Designing a minibinder for a DUF6894 protein

How can a small protein satisfy backbone hydrogen bonds, oily side chains and negative charges all at once? That is the problem posed by this site on a DUF6894 domain-containing protein from Methylobacteriaceae, where a strand edge and a nonpolar patch lie beside an acidic loop. Every structure and binding effect described here is computed, not measured.

The target sequence is: MTHLYFHCGHSGELLLDYRGADVTDLKEARDRALAVARSVMETAYGHQDFSDWFVCVGDEDDEELMRVPFTSALPTLH

The starting binder, 88 residues long, is: SFAHPPGYVVFTGDFDLSKAEIDRLEREGLAVARRPEDRRAVREVIAELRAAVRAREAGADEKEFFDRLFVLGRRYLKIARRARRKAQ

Predicted structure:
């Protein structure tokens, strides 16, 4: 079990995760990053273009483990 | 401004990093940091933040400024977390 931080950002705005969350592996970390991105997109009225937004997943030492674009959280086009 | 998930802080939303705001971040960081090493770490991050703002005012690239604020903001929060744990 590892405590990670899920920071969001784009070229004009930073949302820094103070609380963090516990995850058991990198798959769970990625799933949570996608969930965070969806949550931000659902509540960010006035922000309709998320093409340059990302989630930066870091550990307690601020070592970056992965970076997940918000566009990865969108439904797949069919 | 817009809503954000619980446990998040907006570091640079439509927020303008003025001298007064940076001075406030320094005061708040030093209020949590009691040990000399933690206080020094707070002052170092704040000095780097002031330097980043000066560089932007001197015409530094806006993307470079954003990237630097992202690093500095995360570092500031890390220092505050560690200082709080040490105070317990």
């Amino acid at each position: 079990m590892t405590h990670l931080y899920f920071h969001c950002g784009h070229s004009g705005e930073l949302l820094l995760d103070y609380r963090g969350a516990d995850v058991t592996d990198l798959k769970e970390a990625r799933d949570r990053a996608l969930a965070v991105a969806r949550s931000v997109m659902e509540t960010a009225y006035g922000h309709q273009d998320f093409s340059d937004w990302f989630v930066c997943v870091g550990d307690e030492d601020d070592e970056e483990l992965m970076r997940v674009p918000f566009t990865s959280a969108l439904p797949t086009l069919h | 401004s817009f809503a954000h998930p619980p446990g998040y802080v907006v570091f640079t939303g439509d927020f303008d990093l003025s001298k007064a705001e940076i001075d406030r971040l320094e005061r708040e960081g030093l209020a949590v940091a009691r040990r000399p090493e933690d206080r020094r770490a707070v002052r170092e991050v704040i000095a780097e933040l002031r330097a980043a703002v000066r560089a932007r005012e001197a015409g530094a690239d806006e993307k470079e400024f954003f990237d630097r604020l992202f690093v500095l903001g995360r570092r500031y929060l890390k220092i505050a977390r560690r200082a709080r744990r040490k105070a317990q």

Each candidate is made from, and compared with, the best design so far, called the template. Substitutions are always in the binder.

What does Phe66Trp do in the binder's third helix? Predicted affinity rises, and this candidate becomes the template. Phenylalanine rests against target Gly9, His10, Ser11, Leu14 and Phe54, whereas tryptophan lies along Ser11, Gly12, Glu13 and Leu14. Binder Leu69 also gains a contact with target Leu14, although binder His4 and Val10 lose theirs with target Leu15. The broader ring may cover this loop and the adjoining strand more effectively.

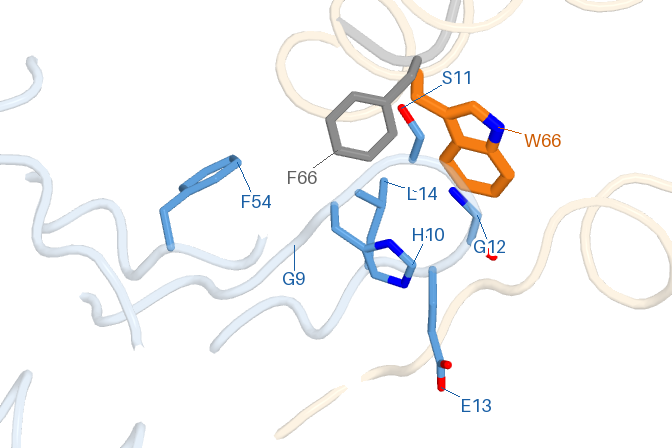
Phe66Trp near target Ser11, Gly12, Glu13 and Leu14, with the old side chain gray, the new one orange and target residues blue. These views use one predicted model apiece and draw its polar contacts as dashes; the text follows the consensus of the predictions, so the two can differ.

How does Arg81Met fare, further along that helix? It ranks far lower. Arginine lies against target Tyr5 and Glu60, hydrogen bonding to the tyrosine and to the glutamate's backbone. Methionine touches target Tyr18 instead, and the salt bridge from binder Arg85 to target Glu60 disappears too. Nonpolar contact seems a poor exchange for arginine's charge and hydrogen bonds.

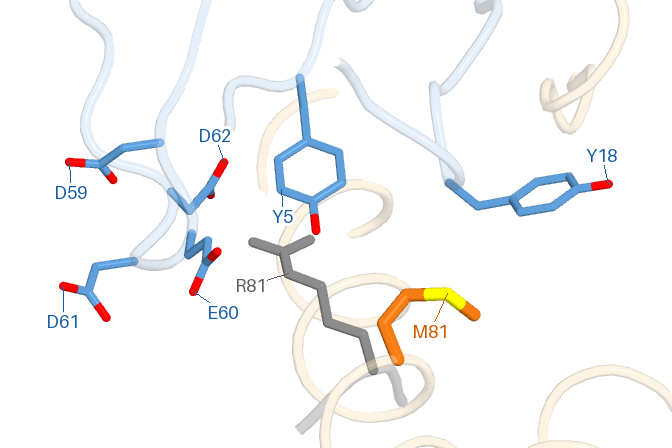
Arg81Met with target Tyr5, Tyr18 and Glu60.

Does Lys19Arg, in the first helix, make a difference? Predicted affinity stays about the same, and the template is kept. Neither side chain has a lasting contact with the target, which probably explains the result, even though binder Val10 regains its contact with target Leu15.

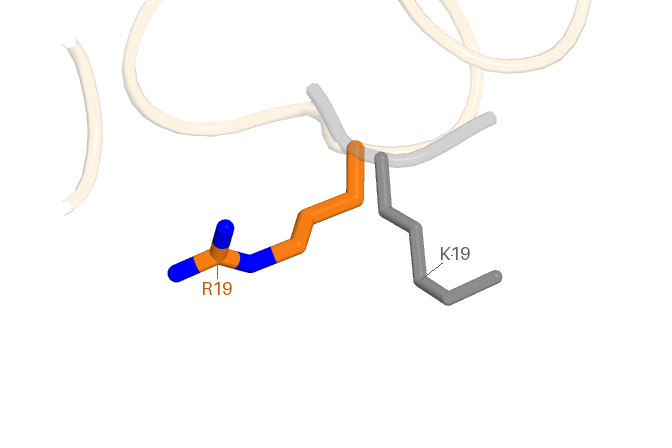
Lys19Arg, with no target residue near enough to be drawn.

What happens with Arg81Tyr? The substitution is predicted to destabilize the complex. Like methionine, tyrosine settles against target Tyr18 and gives up the hydrogen bonds to target Tyr5 and Glu60. Binder Arg82 also loses its salt bridge to target Asp61. A hydroxyl on a rigid ring apparently cannot stand in for arginine's flexible, charged tip.

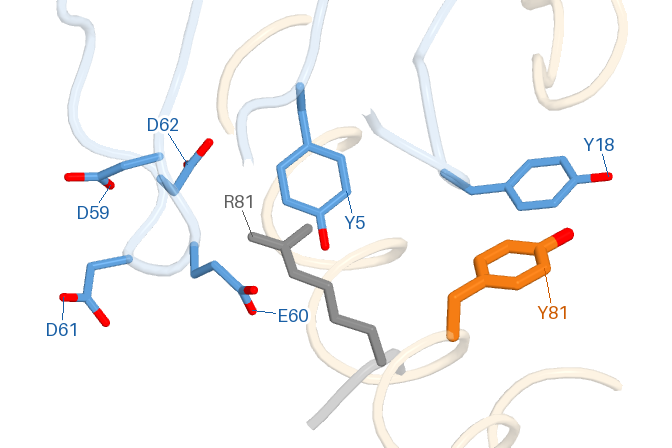
Arg81Tyr with target Tyr5, Tyr18, Glu60 and Asp61.

Where does Lys78Arg, facing the acidic loop, place a candidate? It ranks lower, so the template keeps lysine. Both side chains lean on target Asp61. Elsewhere, binder Arg81 loses its close packing with target Glu60, while binder Val10 picks up target Leu15. These small shifts do not clearly explain the decline.

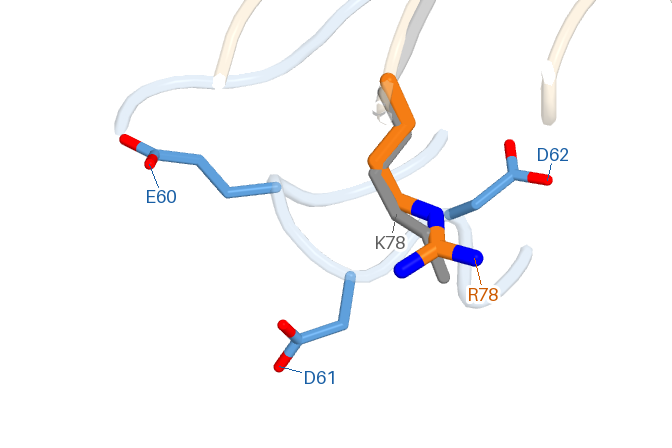
Lys78Arg beside target Glu60, Asp61 and Asp62.

What follows from Arg74Asn, in the middle of the third helix? Predicted affinity falls sharply. In the template, arginine lies against target His7 and Asp62 and forms salt bridges with Asp62 and Glu64, despite the like charge of target Arg67 nearby. The candidate cannot be placed reliably on the target, so its contacts are unknown. Short, neutral asparagine presumably lacks both the reach and the charge to engage those carboxylates.

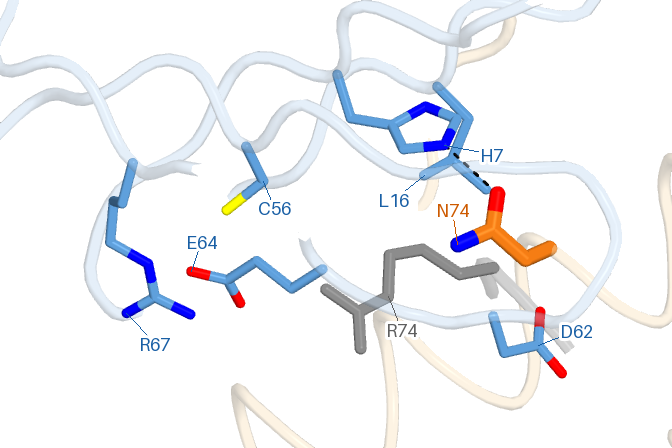
Arg74Asn with target His7, Asp62, Glu64 and Arg67.

What is the joint effect of Gly7His, Val9Ile, Glu57Ala and Arg82Lys? The ranking hardly moves, and the set is not adopted. Binder His7 keeps glycine's backbone bond to target Tyr18, rests against Tyr18 and Arg19, and trades the backbone pairing with Arg19 for another hydrogen bond to it. Binder Ile9 behaves like valine, and position 57 stays clear of the target. Binder Lys82 loses the salt bridge to target Asp61, but binder Lys78 gains a hydrogen bond to that residue's backbone. Gains and losses may roughly cancel.

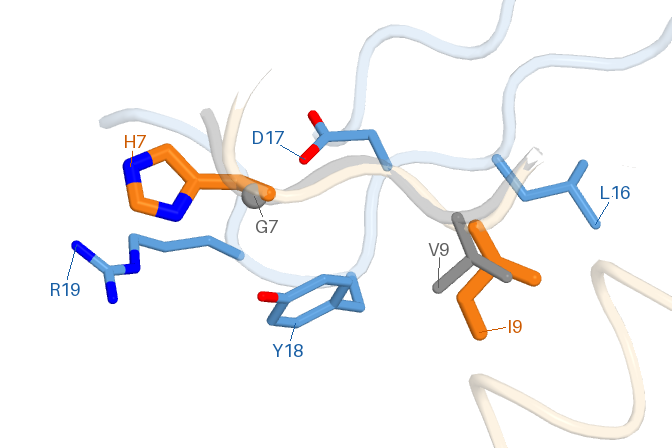
Gly7His and Val9Ile alongside target Leu16, Asp17, Tyr18 and Arg19.

How about combining Trp66His, Phe70Asp, Gly73Met and Arg85Asn? This candidate ranks far lower, with no dependable model of the complex. In the template, binder Phe70 nestles among target His7, Leu14, Leu16, Phe54 and Cys56, a largely nonpolar setting where aspartate would be costly to bury. The set also shrinks the ring at position 66, adds bulk where glycine just grazes target Leu16, and removes the charge paired with target Glu60. Any of these could contribute.

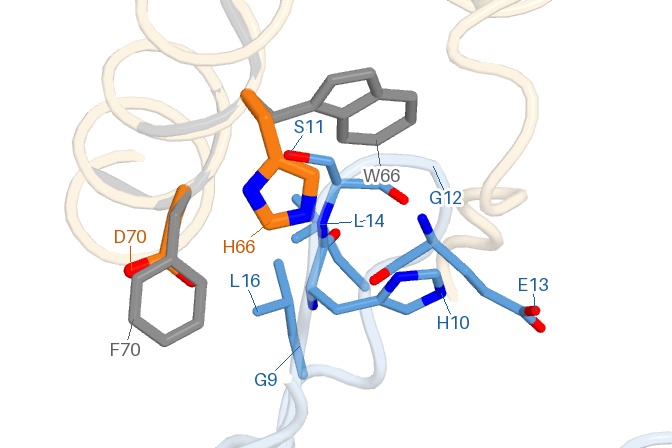
Phe70Asp and Trp66His, laid onto the template's pose, near target Ser11, Gly12, Glu13, Leu14 and Leu16.

What comes of Tyr8Phe, Phe70Leu, Arg74Lys and Arg81Glu together? They are predicted to destabilize the complex severely, and no trustworthy binding arrangement emerges. Phenylalanine lacks the hydroxyl of binder Tyr8, a residue that hydrogen bonds to the backbone of target Phe6. Leucine offers the nonpolar patch less surface, lysine keeps its positive charge with different geometry, and glutamate would put a negative charge near target Glu60. Repulsion is plausible, but the effects cannot be separated.

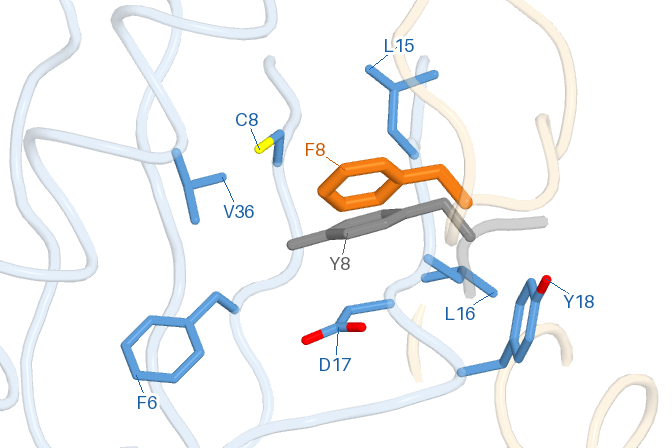
Tyr8Phe with target Phe6, Leu15, Leu16 and Asp17.

And Arg74Leu on its own? Predicted affinity falls steeply, and the binder's position on the target becomes uncertain. Leucine suits a helix but cannot form arginine's salt bridges to target Asp62 and Glu64. Since polar asparagine and nonpolar leucine both do badly, the likely need here is a long, positively charged side chain.

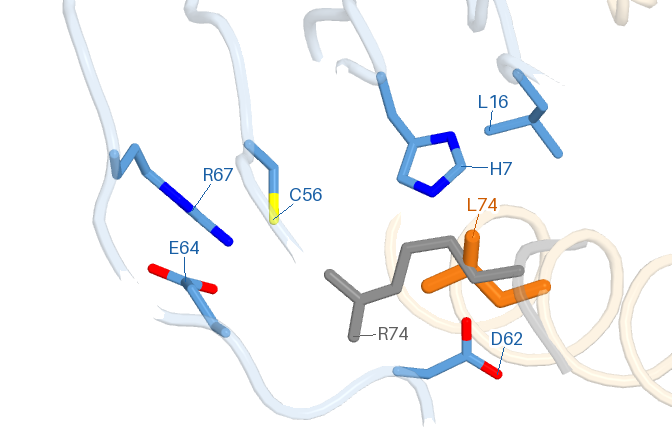
Arg74Leu with target His7, Asp62, Glu64 and Arg67.

How does a candidate with Tyr8Phe, Leu77Ala, Arg81Gln and Arg82His compare? It ranks far below the template, and its contacts cannot be modelled with confidence. Besides removing the hydroxyl at position 8, the set trims a leucine that covers target Leu16 and Tyr18 and replaces the arginines that engage target Tyr5, Glu60 and Asp61. Nonpolar packing and charge pairing probably both suffer, though no substitution can be singled out.

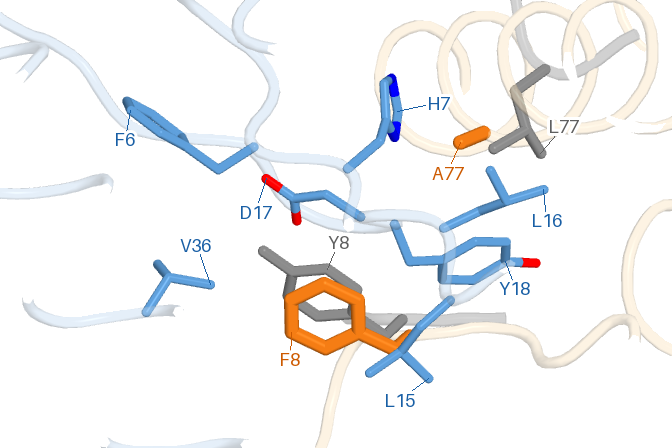
Tyr8Phe and Leu77Ala near target Phe6, Leu15, Leu16 and Tyr18.

What do Phe11Lys, Gly13Ser, Arg81Leu and Arg84Tyr do as a group? Predicted affinity falls a long way, leaving no reliable picture of the complex. In the template, binder Phe11 pairs its backbone with target Leu14 and lies against Leu16, while binder Gly13 only brushes target Gly12 and binder Arg84 has no steady partner. A charge beside the target's leucines and the loss of arginine's hydrogen bonds at position 81 are both reasonable suspects.

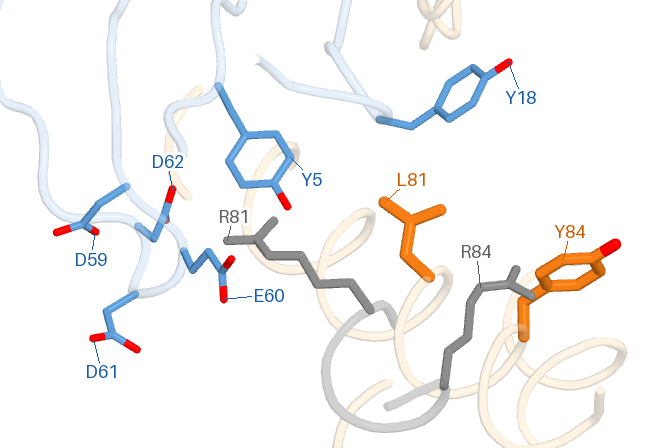
Arg81Leu and Arg84Tyr with target Tyr5, Tyr18 and Glu60.

What results from Val9Ile, Glu26Ala, Leu49Met and Lys78Arg? The set is predicted to stabilize the complex, and all four pass into the new template. Binder Ile9 keeps valine's backbone pairing with target Leu16 and its contact with Tyr18. Binder Arg78 reaches target Asp62 as well as Asp61, and binder Phe2 gains target Gln48. Positions 26 and 49 make no lasting target contact before or after. Because Lys78Arg alone ranks lower and Val9Ile also appears in a neutral set, the gain can be assigned only to the combination.

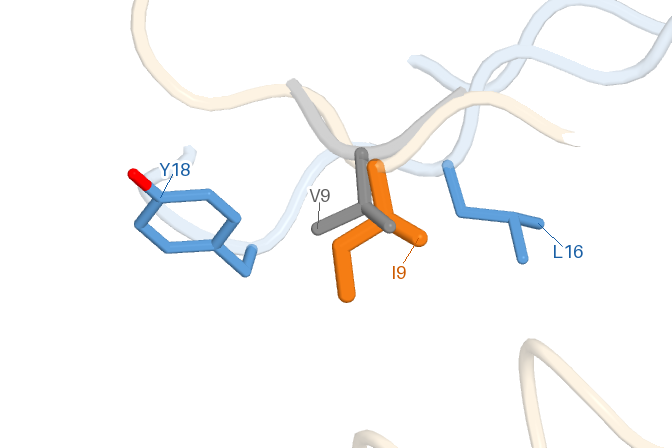
Val9Ile beside target Leu16 and Tyr18.

Does His4Asn, in the binder's opening loop, shift the prediction? The candidate ranks about level with the template, which keeps histidine. In this template histidine touches target Leu15, whereas asparagine finds no steady partner. Binder Phe2 also loses target Gln48, and the backbone of binder Ala3 loses its hydrogen bond to target Thr43. These contacts seem to contribute little.

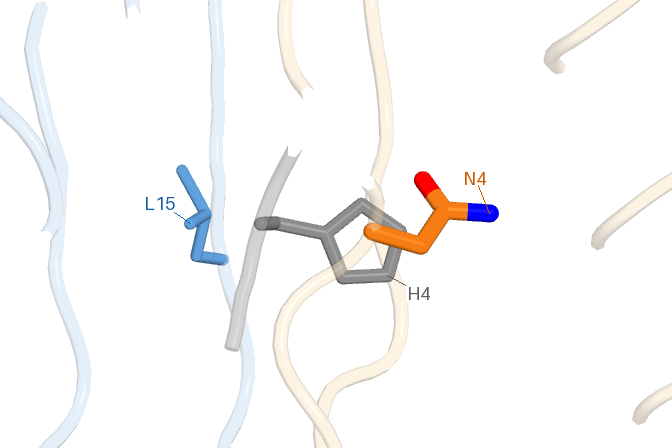
His4Asn next to target Leu15.

Where do Phe2Ser, Gly7Val, Gly73Phe and Arg81Trp lead? They are predicted to destabilize the complex greatly, and the bound arrangement is left unresolved. Serine removes a ring that sits among target Glu13, Val40, Ala44, Gln48 and Trp53. Valine adds a branch where the backbone pairs with target Tyr18, phenylalanine may crowd target Leu16, and tryptophan replaces the arginine bonded to the backbone of target Glu60. Their separate shares are unknown.

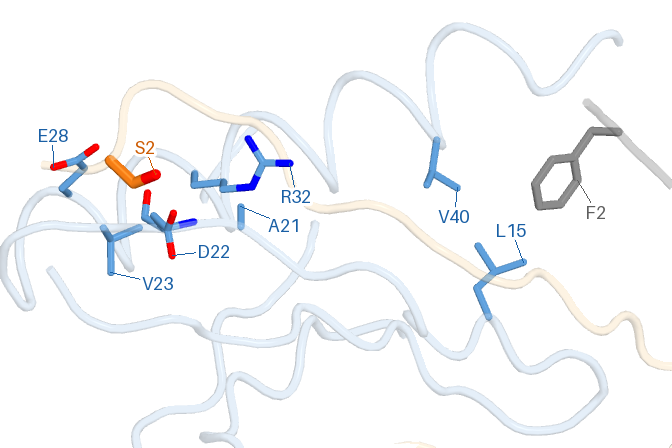
Phe2Ser, laid onto the template's pose, with target residues including Leu15, Val23, Arg32 and Val40.

What is the effect of Val10Ile, Asp16Arg, Ala31Glu and Ile79Leu? Predicted affinity is essentially unchanged, and the template stays. Either residue at position 10 only skims target Glu13, Leu14 and Leu15, and the other positions have no sustained contact. Binder Phe2 loses its contact with target Val40, but the substitutions seem too peripheral to matter much.

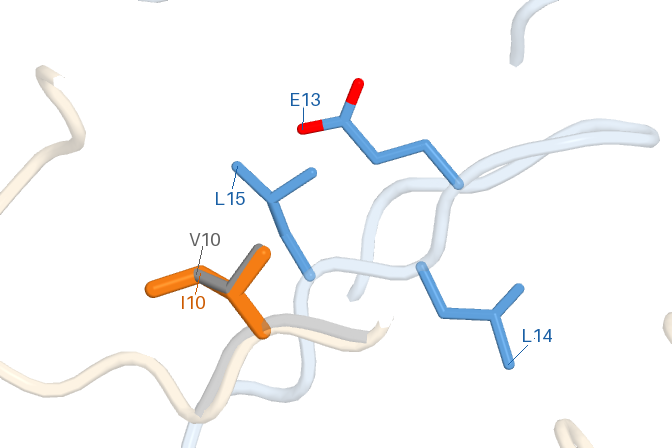
Val10Ile near target Glu13, Leu14 and Leu15.

The best design overall carries Val9Ile, Glu26Ala, Leu49Met, Phe66Trp and Lys78Arg. It ranks far higher than the starting binder, and its interface is predicted with confidence.

Its sequence is: SFAHPPGYIVFTGDFDLSKAEIDRLAREGLAVARRPEDRRAVREVIAEMRAAVRAREAGADEKEFWDRLFVLGRRYLRIARRARRKAQ

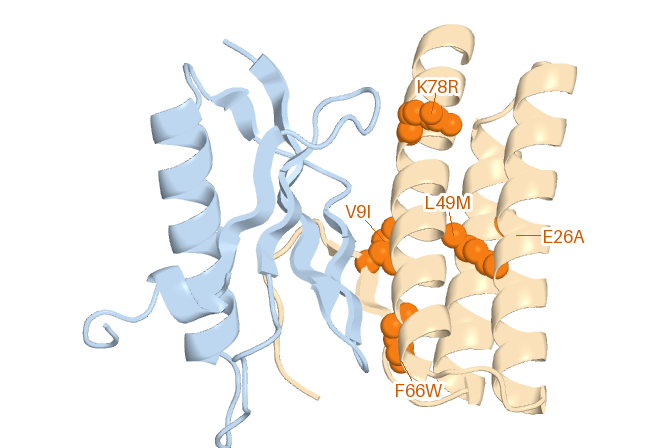
The whole final complex, with the target pale blue, the binder pale orange and the side chains that differ from the start as orange spheres.

The predictions favor a binder that pairs with the target's strand edge and lays a helix across the neighboring surface. The backbones of binder positions 7, 9, 11 and 13 bond to target Tyr18, Leu16, Leu14 and Gly12, respectively. Tryptophan is preferred to phenylalanine at position 66. Binder Phe2, Tyr8, Phe11, Phe70 and Leu77 supply aromatic and aliphatic packing, although they are replaced only in groups, so their individual importance is inferred.

Toward the acidic loop, the predictions favor long, positive side chains, most clearly arginine at position 74 for target Asp62 and Glu64, and at position 81 for target Tyr5 and Glu60. Binder Arg82 and Arg85 add salt bridges, while arginine at 78 is favored only in combination. Positions 4, 10 and 19 appear to tolerate the modest changes tried. The clearest thing to avoid is replacing binder Arg74 or Arg81 with a neutral residue. With less certainty, the predictions also argue against charges at positions 11 and 70 and bulk at position 73.